Nanobody design against an Ilumatobacter pyridoxamine 5'-phosphate oxidase N-terminal domain-containing protein

This site asks a binder to handle charge and grease side by side. The target, a pyridoxamine 5'-phosphate oxidase N-terminal domain-containing protein from Ilumatobacter, presents arginines and a lysine among exposed leucine, phenylalanine and small polar side chains. Covering the nonpolar parts risks stripping water from polar groups, which then need new partners.

Target sequence: MKLPEAYFDLLDAPVNGLLATVMSSGAPQVSPVWFLRDGDEILVSSVGGRLRERHVSANPSVAFTVVDPRNLMRYIEIRGTMTVTADPTASTRDAVCRKHGFEDGTAFDKPGTPRITLRLTPTFVVEH

Starting nanobody: QVQLQESGGGLVQAGGSLRLSCAASGHTFIIGVMGWFRQAPGKEREFVGAISWIGGSTSYADSVKDRFTISRDNAKNTVYLEMNNLKPEDTAVYYCAADDYDNYYWDEPDEYAYWGQGTQVTVSS

Folding the sequences together gives this model.
């Protein structure tokens, strides 16, 4: 599914997105994350082996929202499936860090920290 | 990278009080949450409590609620664990842990990236 170009200004800006996942209990969990737009998909970098990765692997149904910080009534909601891929060079972490003004993504990790990429493929989009 | 150093452990009589400190250094701007865990000999590491760095929200294990208090001093990059009405079952090595703002499982030790060396607390009866 294509993401609306009218919202690329927001999706490409250095702002937080809110990522909602389903926990093993079946309960929802939502929190802010740094993210990248990759064409019509959303990427989130995560440390490998963490609970978010396990929850997404068990239930790939997620929701993702970005609110315009300059107009809190404007936002985009993206629902879809999230998949896990290896990121052995930590390229997603580094790109997300650069988007937010940090040239050296290694400052966020201990040496040898495994990184994975969470990739959201949209199935439903709401423009507000 | 972040380094953590606990201090303030020791021997205390049952019913007594003790305050632990955990000082953070290095790239402290990445810290979103700090937690306290403990491990008695032959047992698994167990959650004691945690505090969000900016918001100051706290969460505690049921076994220490109403007896332990976590506070922070952001200017000193330090968190504290105030332990009151101590019991012999509180005897353990106490560890400070830290992680970024993307940690929403505060009671899971595997979710924390950075750990201190630990400080021994011994409660005599």
């Amino acid at each position: 599914m294509k993401l609306p170009e009218a919202y690329f200004d927001l999706l490409d800006a250095p702002v937080n997105g809110l990522l909602a996942t389903v926990m093993s209990s079946g309960a929802p969990q939502v929190s802010p994350v740094w993210f990248l737009r990759d064409g019509d998909e959303i990427l989130v970098s995560s440390v490998g082996g963490r609970l978010r990765e396990r929850h997404v692997s068990a239930n790939p149904s997620v929701a993702f929202t970005v609110v315009d910080p300059r107009n809190l009534m404007r936002y985009i909601e993206i629902r879809g499936t999230m998949t896990v891929t290896a990121d052995p060079t930590a390229s997603t972490r580094d790109a997300v860090c650069r988007k937010h003004g940090f040239e050296d993504g290694t400052a966020f990790d201990k040496p040898g920290t495994p990184r994975i990429t969470l990739r959201l493929t949209p199935t439903f989009v709401v423009e507000h | 990278q972040v380094q953590l150093q606990e201090s303030g452990g020791g021997l205390v009589q049952a019913g007594g009080s003790l305050r632990l400190s955990c000082a953070a250094s290095g790239h402290t701007f990445i810290i979103g949450v700090m937690g306290w865990f403990r491990q008695a000999p032959g047992k698994e590491r167990e959650f004691v409590g945690a505090i969000s760095w900016i918001g100051g929200s706290t969460s505690y294990a049921d076994s220490v609620k109403d007896r332990f208090t976590i506070s922070r001093d952001n200017a000193k990059n330090t968190v504290y664990l105030e332990m009151n009405n101590l019991k012999p079952e509180d005897t353990a090595v106490y560890y400070c842990a830290a992680d970024d703002y993307d940690n929403y499982y505060w009671d899971e030790p595997d979710e924390y990236a950075y750990w201190g060396q630990g400080t021994q607390v011994t409660v005599s009866s």

All structures and effects on binding described here are computed, not measured. Numbering runs sequentially along each chain and follows no antibody scheme. At the start, the binder's N-terminus and CDR1 lie around target A107 and F108, while CDR3 also reaches R50, L51 and R52. Each variant is made from the running best and compared with it.

1. The first variant changes Y to S at position 105 and E to Y at position 111, both in CDR3. Binder Y105 rests against target M23, L51 and H55, with a hydrogen bond to H55, while binder E111 lies along target R50 and L51 and hydrogen-bonds to both. The pair ranks worse than the starting design. No reliable pose emerges, and either change could be responsible.

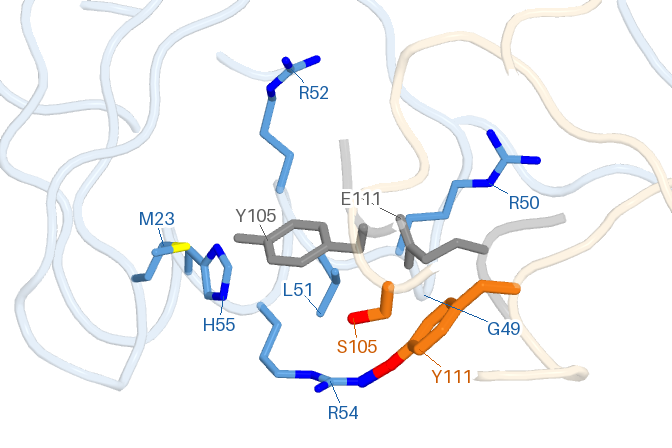
Y to S at position 105 and E to Y at position 111 near target M23, R50, L51 and H55, with old side chains gray, new ones orange and target residues blue. The close-ups each come from a single predicted structure, whose polar contacts are dashed; only those that persist from model to model count as bonds in the text.

2. In CDR1, the change is I to Q at position 30, where the isoleucine touches target F108. This is predicted to diminish binding. The model cannot place the variant with confidence, but a polar amide is plausibly a poorer partner for a phenyl ring.

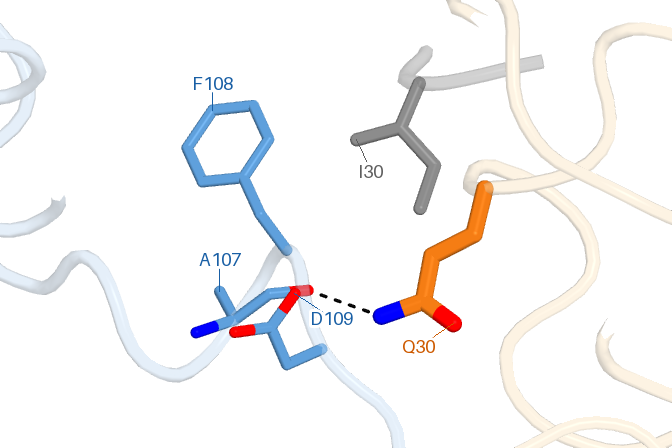
I to Q at position 30, beside target A107, F108 and D109.

3. Y to Q at position 104 comes with E to D at position 111. The tyrosine leans on target Q29 and R52, and the glutamate on R50 and L51. The variant ranks lower. Its pose is uncertain, and removal of the ring cannot be separated from shortening of the acid.

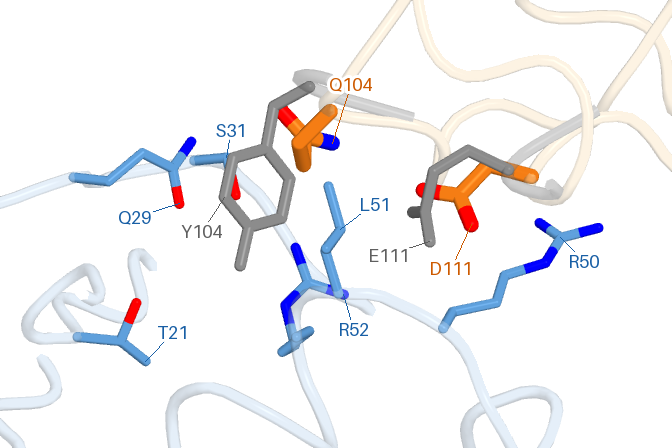
Y to Q at position 104 and E to D at position 111, with target Q29, R50, L51 and R52.

4. Two CDR3 aromatics change: Y to W at position 105 and Y to F at position 114. Binder Y105 contacts target M23, L51 and H55, while binder Y114 touches target K110 and hydrogen-bonds to the backbone of F108. This variant ranks better and becomes the running best. The tryptophan covers target Q29, L51 and H55, and the phenylalanine lies against F108, D109 and K110. Other contacts shift too: binder D100 meets target F108, binder Y104 moves from target Q29 to S31, and binder H27 loses a hydrogen bond to target A107. Better packing may outweigh the lost hydrogen bonds, though this variant cannot divide the credit.

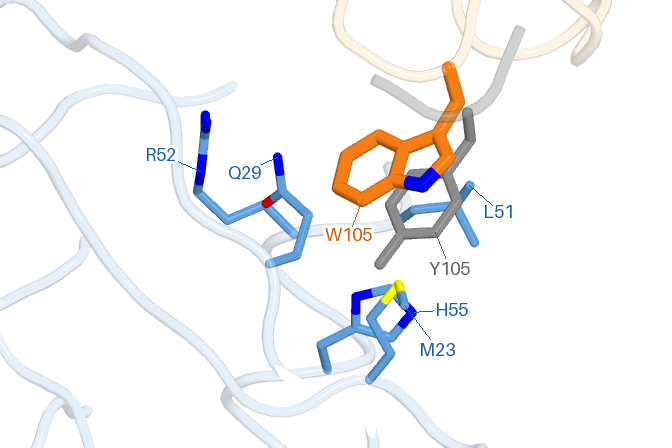
Y to W at position 105, among target M23, Q29, L51 and H55.

5. E to Y at position 111 is now made alone. The glutamate nestles against target R50 and L51, bonding to R50 through its own backbone and also to the backbone of L51. By the model, the variant is far less likely to bind. It has no dependable pose; a bulky neutral ring may suit this positively charged spot less than a flexible acid does.

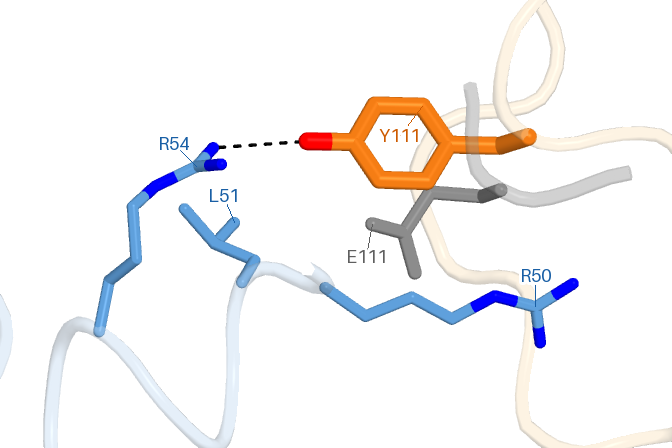
E to Y at position 111, next to target R50, L51 and R54.

6. Late in CDR3, Y to D at position 112 accompanies F to S at position 114. The tyrosine only grazes target R50, whereas the phenylalanine sits against F108, D109 and K110. The result ranks far lower. No convincing complex forms in the model. Lost aromatic packing is a likely cause, but either position could account for it.

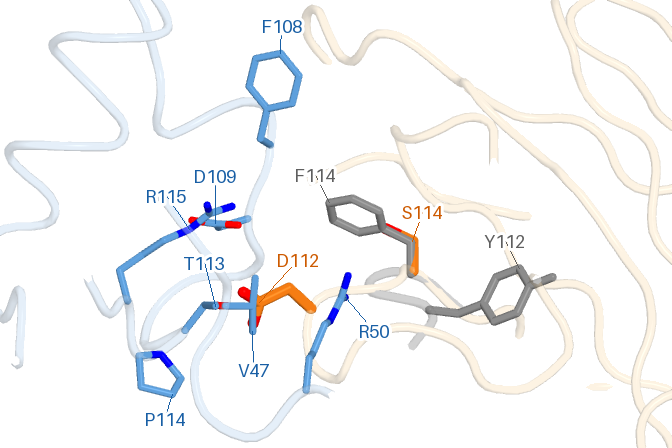
Y to D at position 112 and F to S at position 114, laid onto the earlier design's pose near target R50, F108 and D109.

7. F to L at position 114 puts a branched hydrocarbon in place of the ring that meets target F108, D109 and K110. The change is predicted to diminish binding sharply. The pose is unresolved, but the result suggests that this position needs the size or flatness of a ring as well as hydrophobicity.

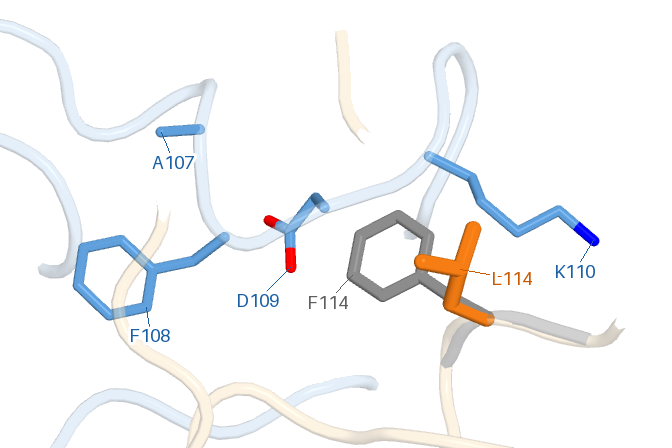
F to L at position 114, overlaid on the earlier design's pose beside target F108, D109 and K110.

8. A to Y at position 113 enlarges a CDR3 residue that lightly brushes target R50, F108 and K110. The variant ranks far worse. Its placement is unreliable; one reading is that the alanine occupies a gap too narrow for tyrosine.

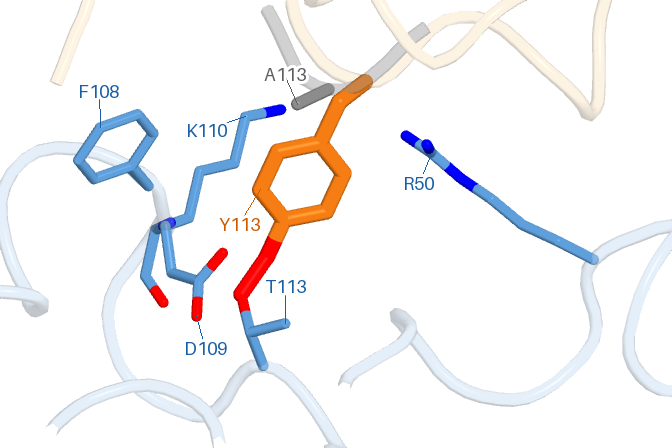
A to Y at position 113, with target R50, F108 and K110.

9. D to Y at position 99 replaces the CDR3 aspartate that forms a salt bridge with target R50. Binding becomes far less likely, by the model. No trustworthy pose is found, and the lost charge pair, the added bulk or both may be at fault.

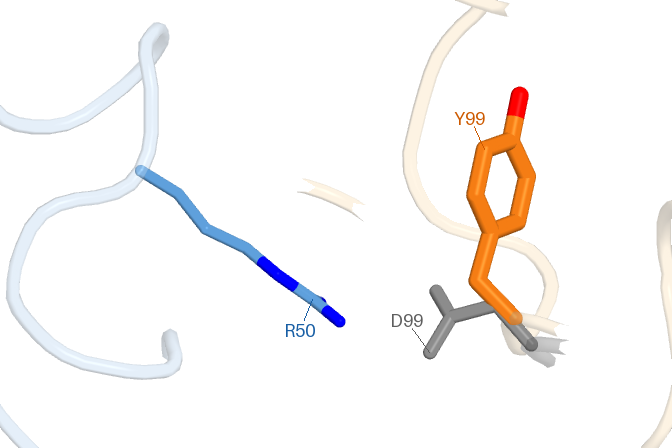
D to Y at position 99, beside target R50.

10. Y to F at position 101 removes the hydroxyl from a CDR3 residue with no consistent target contact. The variant ranks higher and is carried forward as the running best. The phenylalanine makes no lasting contact either, so the contacts do not explain the gain.

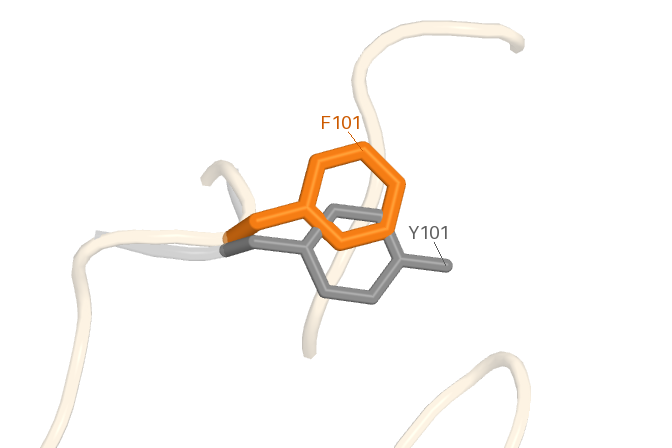
Y to F at position 101, with no target residue close enough to be drawn.

11. W to Y at position 105 restores the original residue where tryptophan covers target Q29, L51 and H55. The reversal ranks far worse. The tyrosine regains target M23 and the hydrogen bond to H55, and binder Y104 picks up target R52. Because position 105 changes alone, this supports tryptophan in its own right, probably because its broader ring is worth more here than the hydrogen bond.

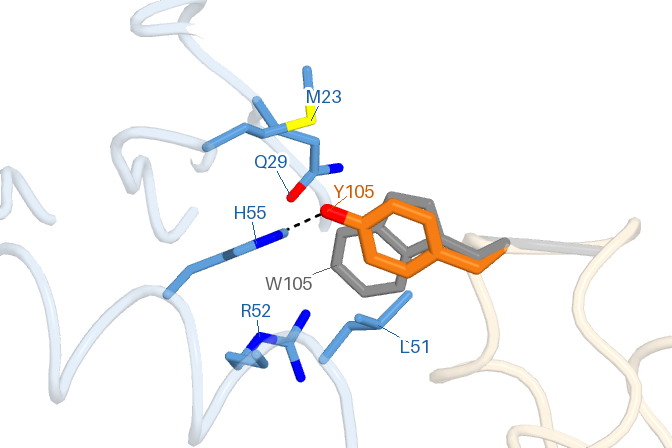
W to Y at position 105, among target M23, Q29, L51 and H55.

12. D to S at position 102 takes away a CDR3 acid that is salt-bridged to target R52. This is predicted to diminish binding. The serine hardly reaches R52, and binder Y104 loses a hydrogen bond to the backbone of target P32. The cost seems to come from giving up an interaction with nothing to replace it.

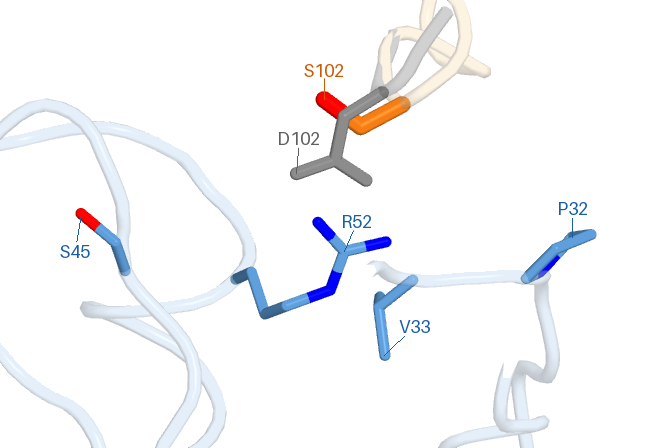
D to S at position 102, near target P32, V33 and R52.

13. D to H at position 102 is combined with Y to L at position 112. The aspartate pairs with target R52, and the tyrosine makes only glancing contact with R50. Together the changes rank far lower. With no settled pose, the drop could reflect the lost salt bridge, a poorly fitting histidine or a role for the tyrosine in supporting the loop.

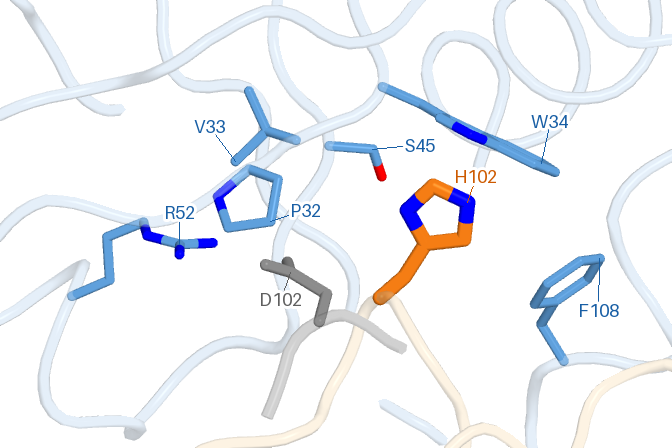
D to H at position 102, with target P32, V33, W34 and R52.

14. D to V at position 99 swaps the salt-bridge partner of target R50 for a nonpolar residue of similar size. The variant ranks far worse. The valine scarcely meets R50, and binder Q1 slips off target P111. Since compact valine and bulky tyrosine both fare badly, the missing charge is the likeliest shared cause.

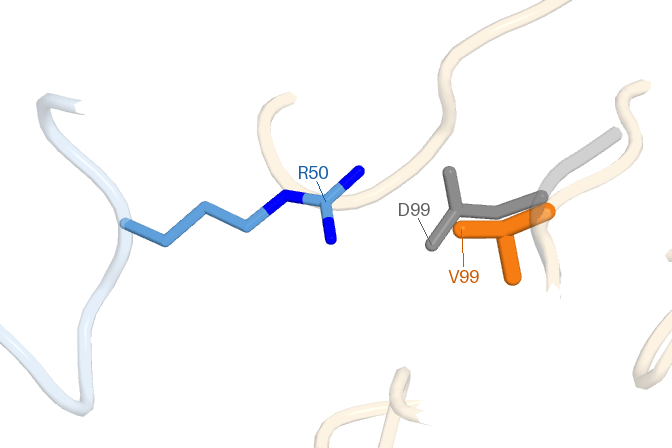
D to V at position 99, next to target R50.

15. Y to S at position 104 shrinks a residue that lies on target S31 and P32 and hydrogen-bonds to the P32 backbone. The change is predicted to boost binding and joins the running best. The serine hydrogen-bonds to target Q29 and S31, while binder D102 trades its salt bridge with target R52 for a bond from its own backbone. A small hydroxyl side chain may fit these polar strand residues more closely than a ring can.

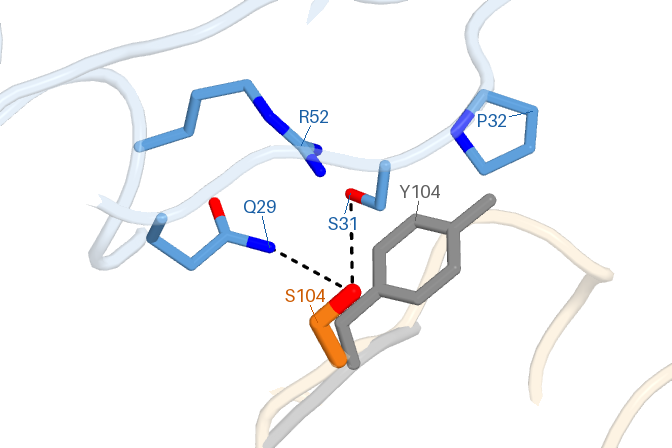
Y to S at position 104, with target Q29, S31, P32 and R52.

16. A to G at position 113 removes the methyl group from a residue skimming target R50, F108 and K110. The variant ranks about the same, so the running best keeps alanine. The glycine remains at the fringe of R50 and K110, and binder Q1 gains contact with target K110. The methyl apparently contributes little.

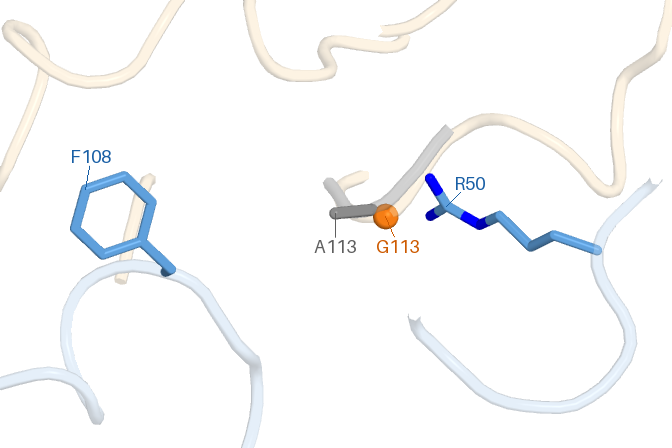
A to G at position 113, near target R50 and F108.

17. D to Q at position 102 alters an aspartate that now holds target R52 through a backbone hydrogen bond. By the model, this variant is more likely to bind, and it becomes the running best. The glutamine keeps that bond, rests against target V33 and hydrogen-bonds to the backbone of W34; binder F101 also reaches target N16. With the salt bridge already gone, the charge is probably dispensable, and the longer amide finds partners that serine, in the earlier background, does not.

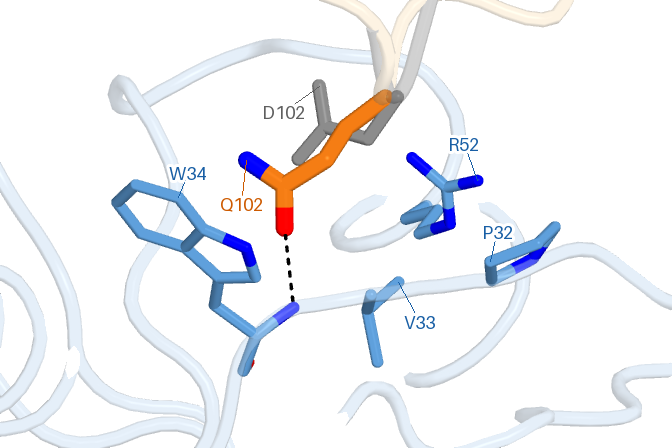
D to Q at position 102, beside target V33, W34 and R52.

18. S to D at position 104 is paired with E to H at position 111. The serine bonds to target Q29 and S31, and the glutamate to R50 and L51. The combination ranks lower. The aspartate keeps S31 and gains a salt bridge with target R52 but loses Q29, while the histidine preserves the glutamate's contacts. Binder F101 leaves target N16, and binder Q102 loses its backbone bond to R52. Those losses may outweigh the new bridge, or the missing charge at position 111 may matter.

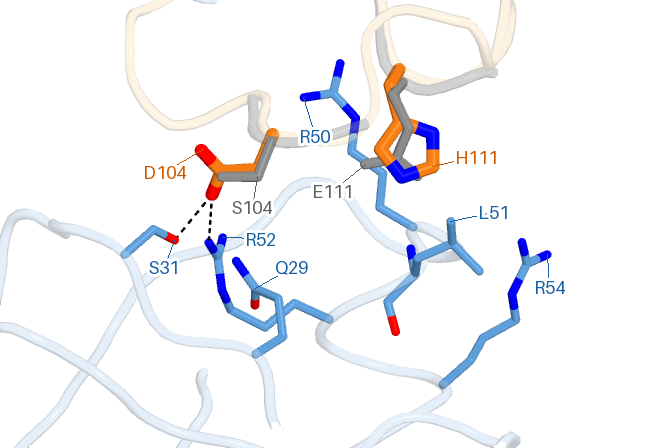
S to D at position 104 and E to H at position 111, with target Q29, S31, R50, L51 and R52.

The best design overall is variant 17, which ranks far better than the start and has a confidently predicted interface. It carries Y to F at position 101, D to Q at position 102, Y to S at position 104, Y to W at position 105 and Y to F at position 114, all in CDR3.

Final sequence: QVQLQESGGGLVQAGGSLRLSCAASGHTFIIGVMGWFRQAPGKEREFVGAISWIGGSTSYADSVKDRFTISRDNAKNTVYLEMNNLKPEDTAVYYCAADDFQNSWWDEPDEYAFWGQGTQVTVSS

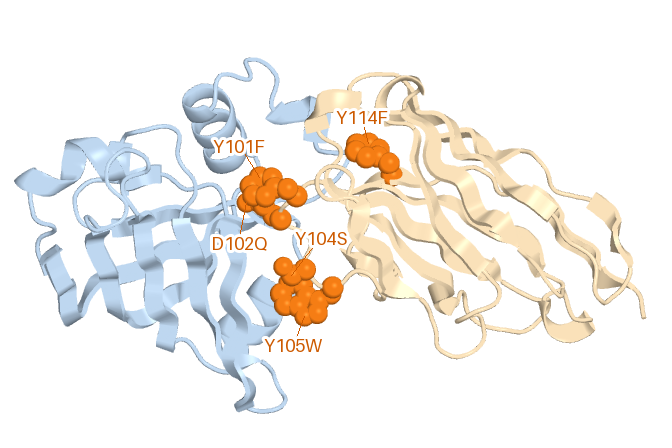
The whole final complex, with the target pale blue, the binder pale orange and side chains that differ from the start as orange spheres.

The predictions favor a binder that meets target R50 with acids and covers the neighboring patches with aromatic rings. Binder D99 supplies the salt bridge, and binder E111 lies along target R50 and L51. Position 105 does best with tryptophan over target L51 and H55, and position 114 with a ring against target F108 through K110, although phenylalanine's advantage over tyrosine there is never isolated. In CDR1, a hydrophobic residue at position 30 suits target F108.

Along target Q29 through W34, the predictions favor neutral side chains: a small hydrogen-bonding serine at binder position 104, a longer amide at 102, and phenylalanine at 101, which ends up against target N16, P32, V33 and W34. They argue against removing the acid at 99, placing tyrosine at 111 or 113, and dropping the ring at 114. Binder Y112 is prudently kept, though it is only ever changed alongside another residue. A salt bridge to target R52 appears optional when hydrogen bonds and packing take its place.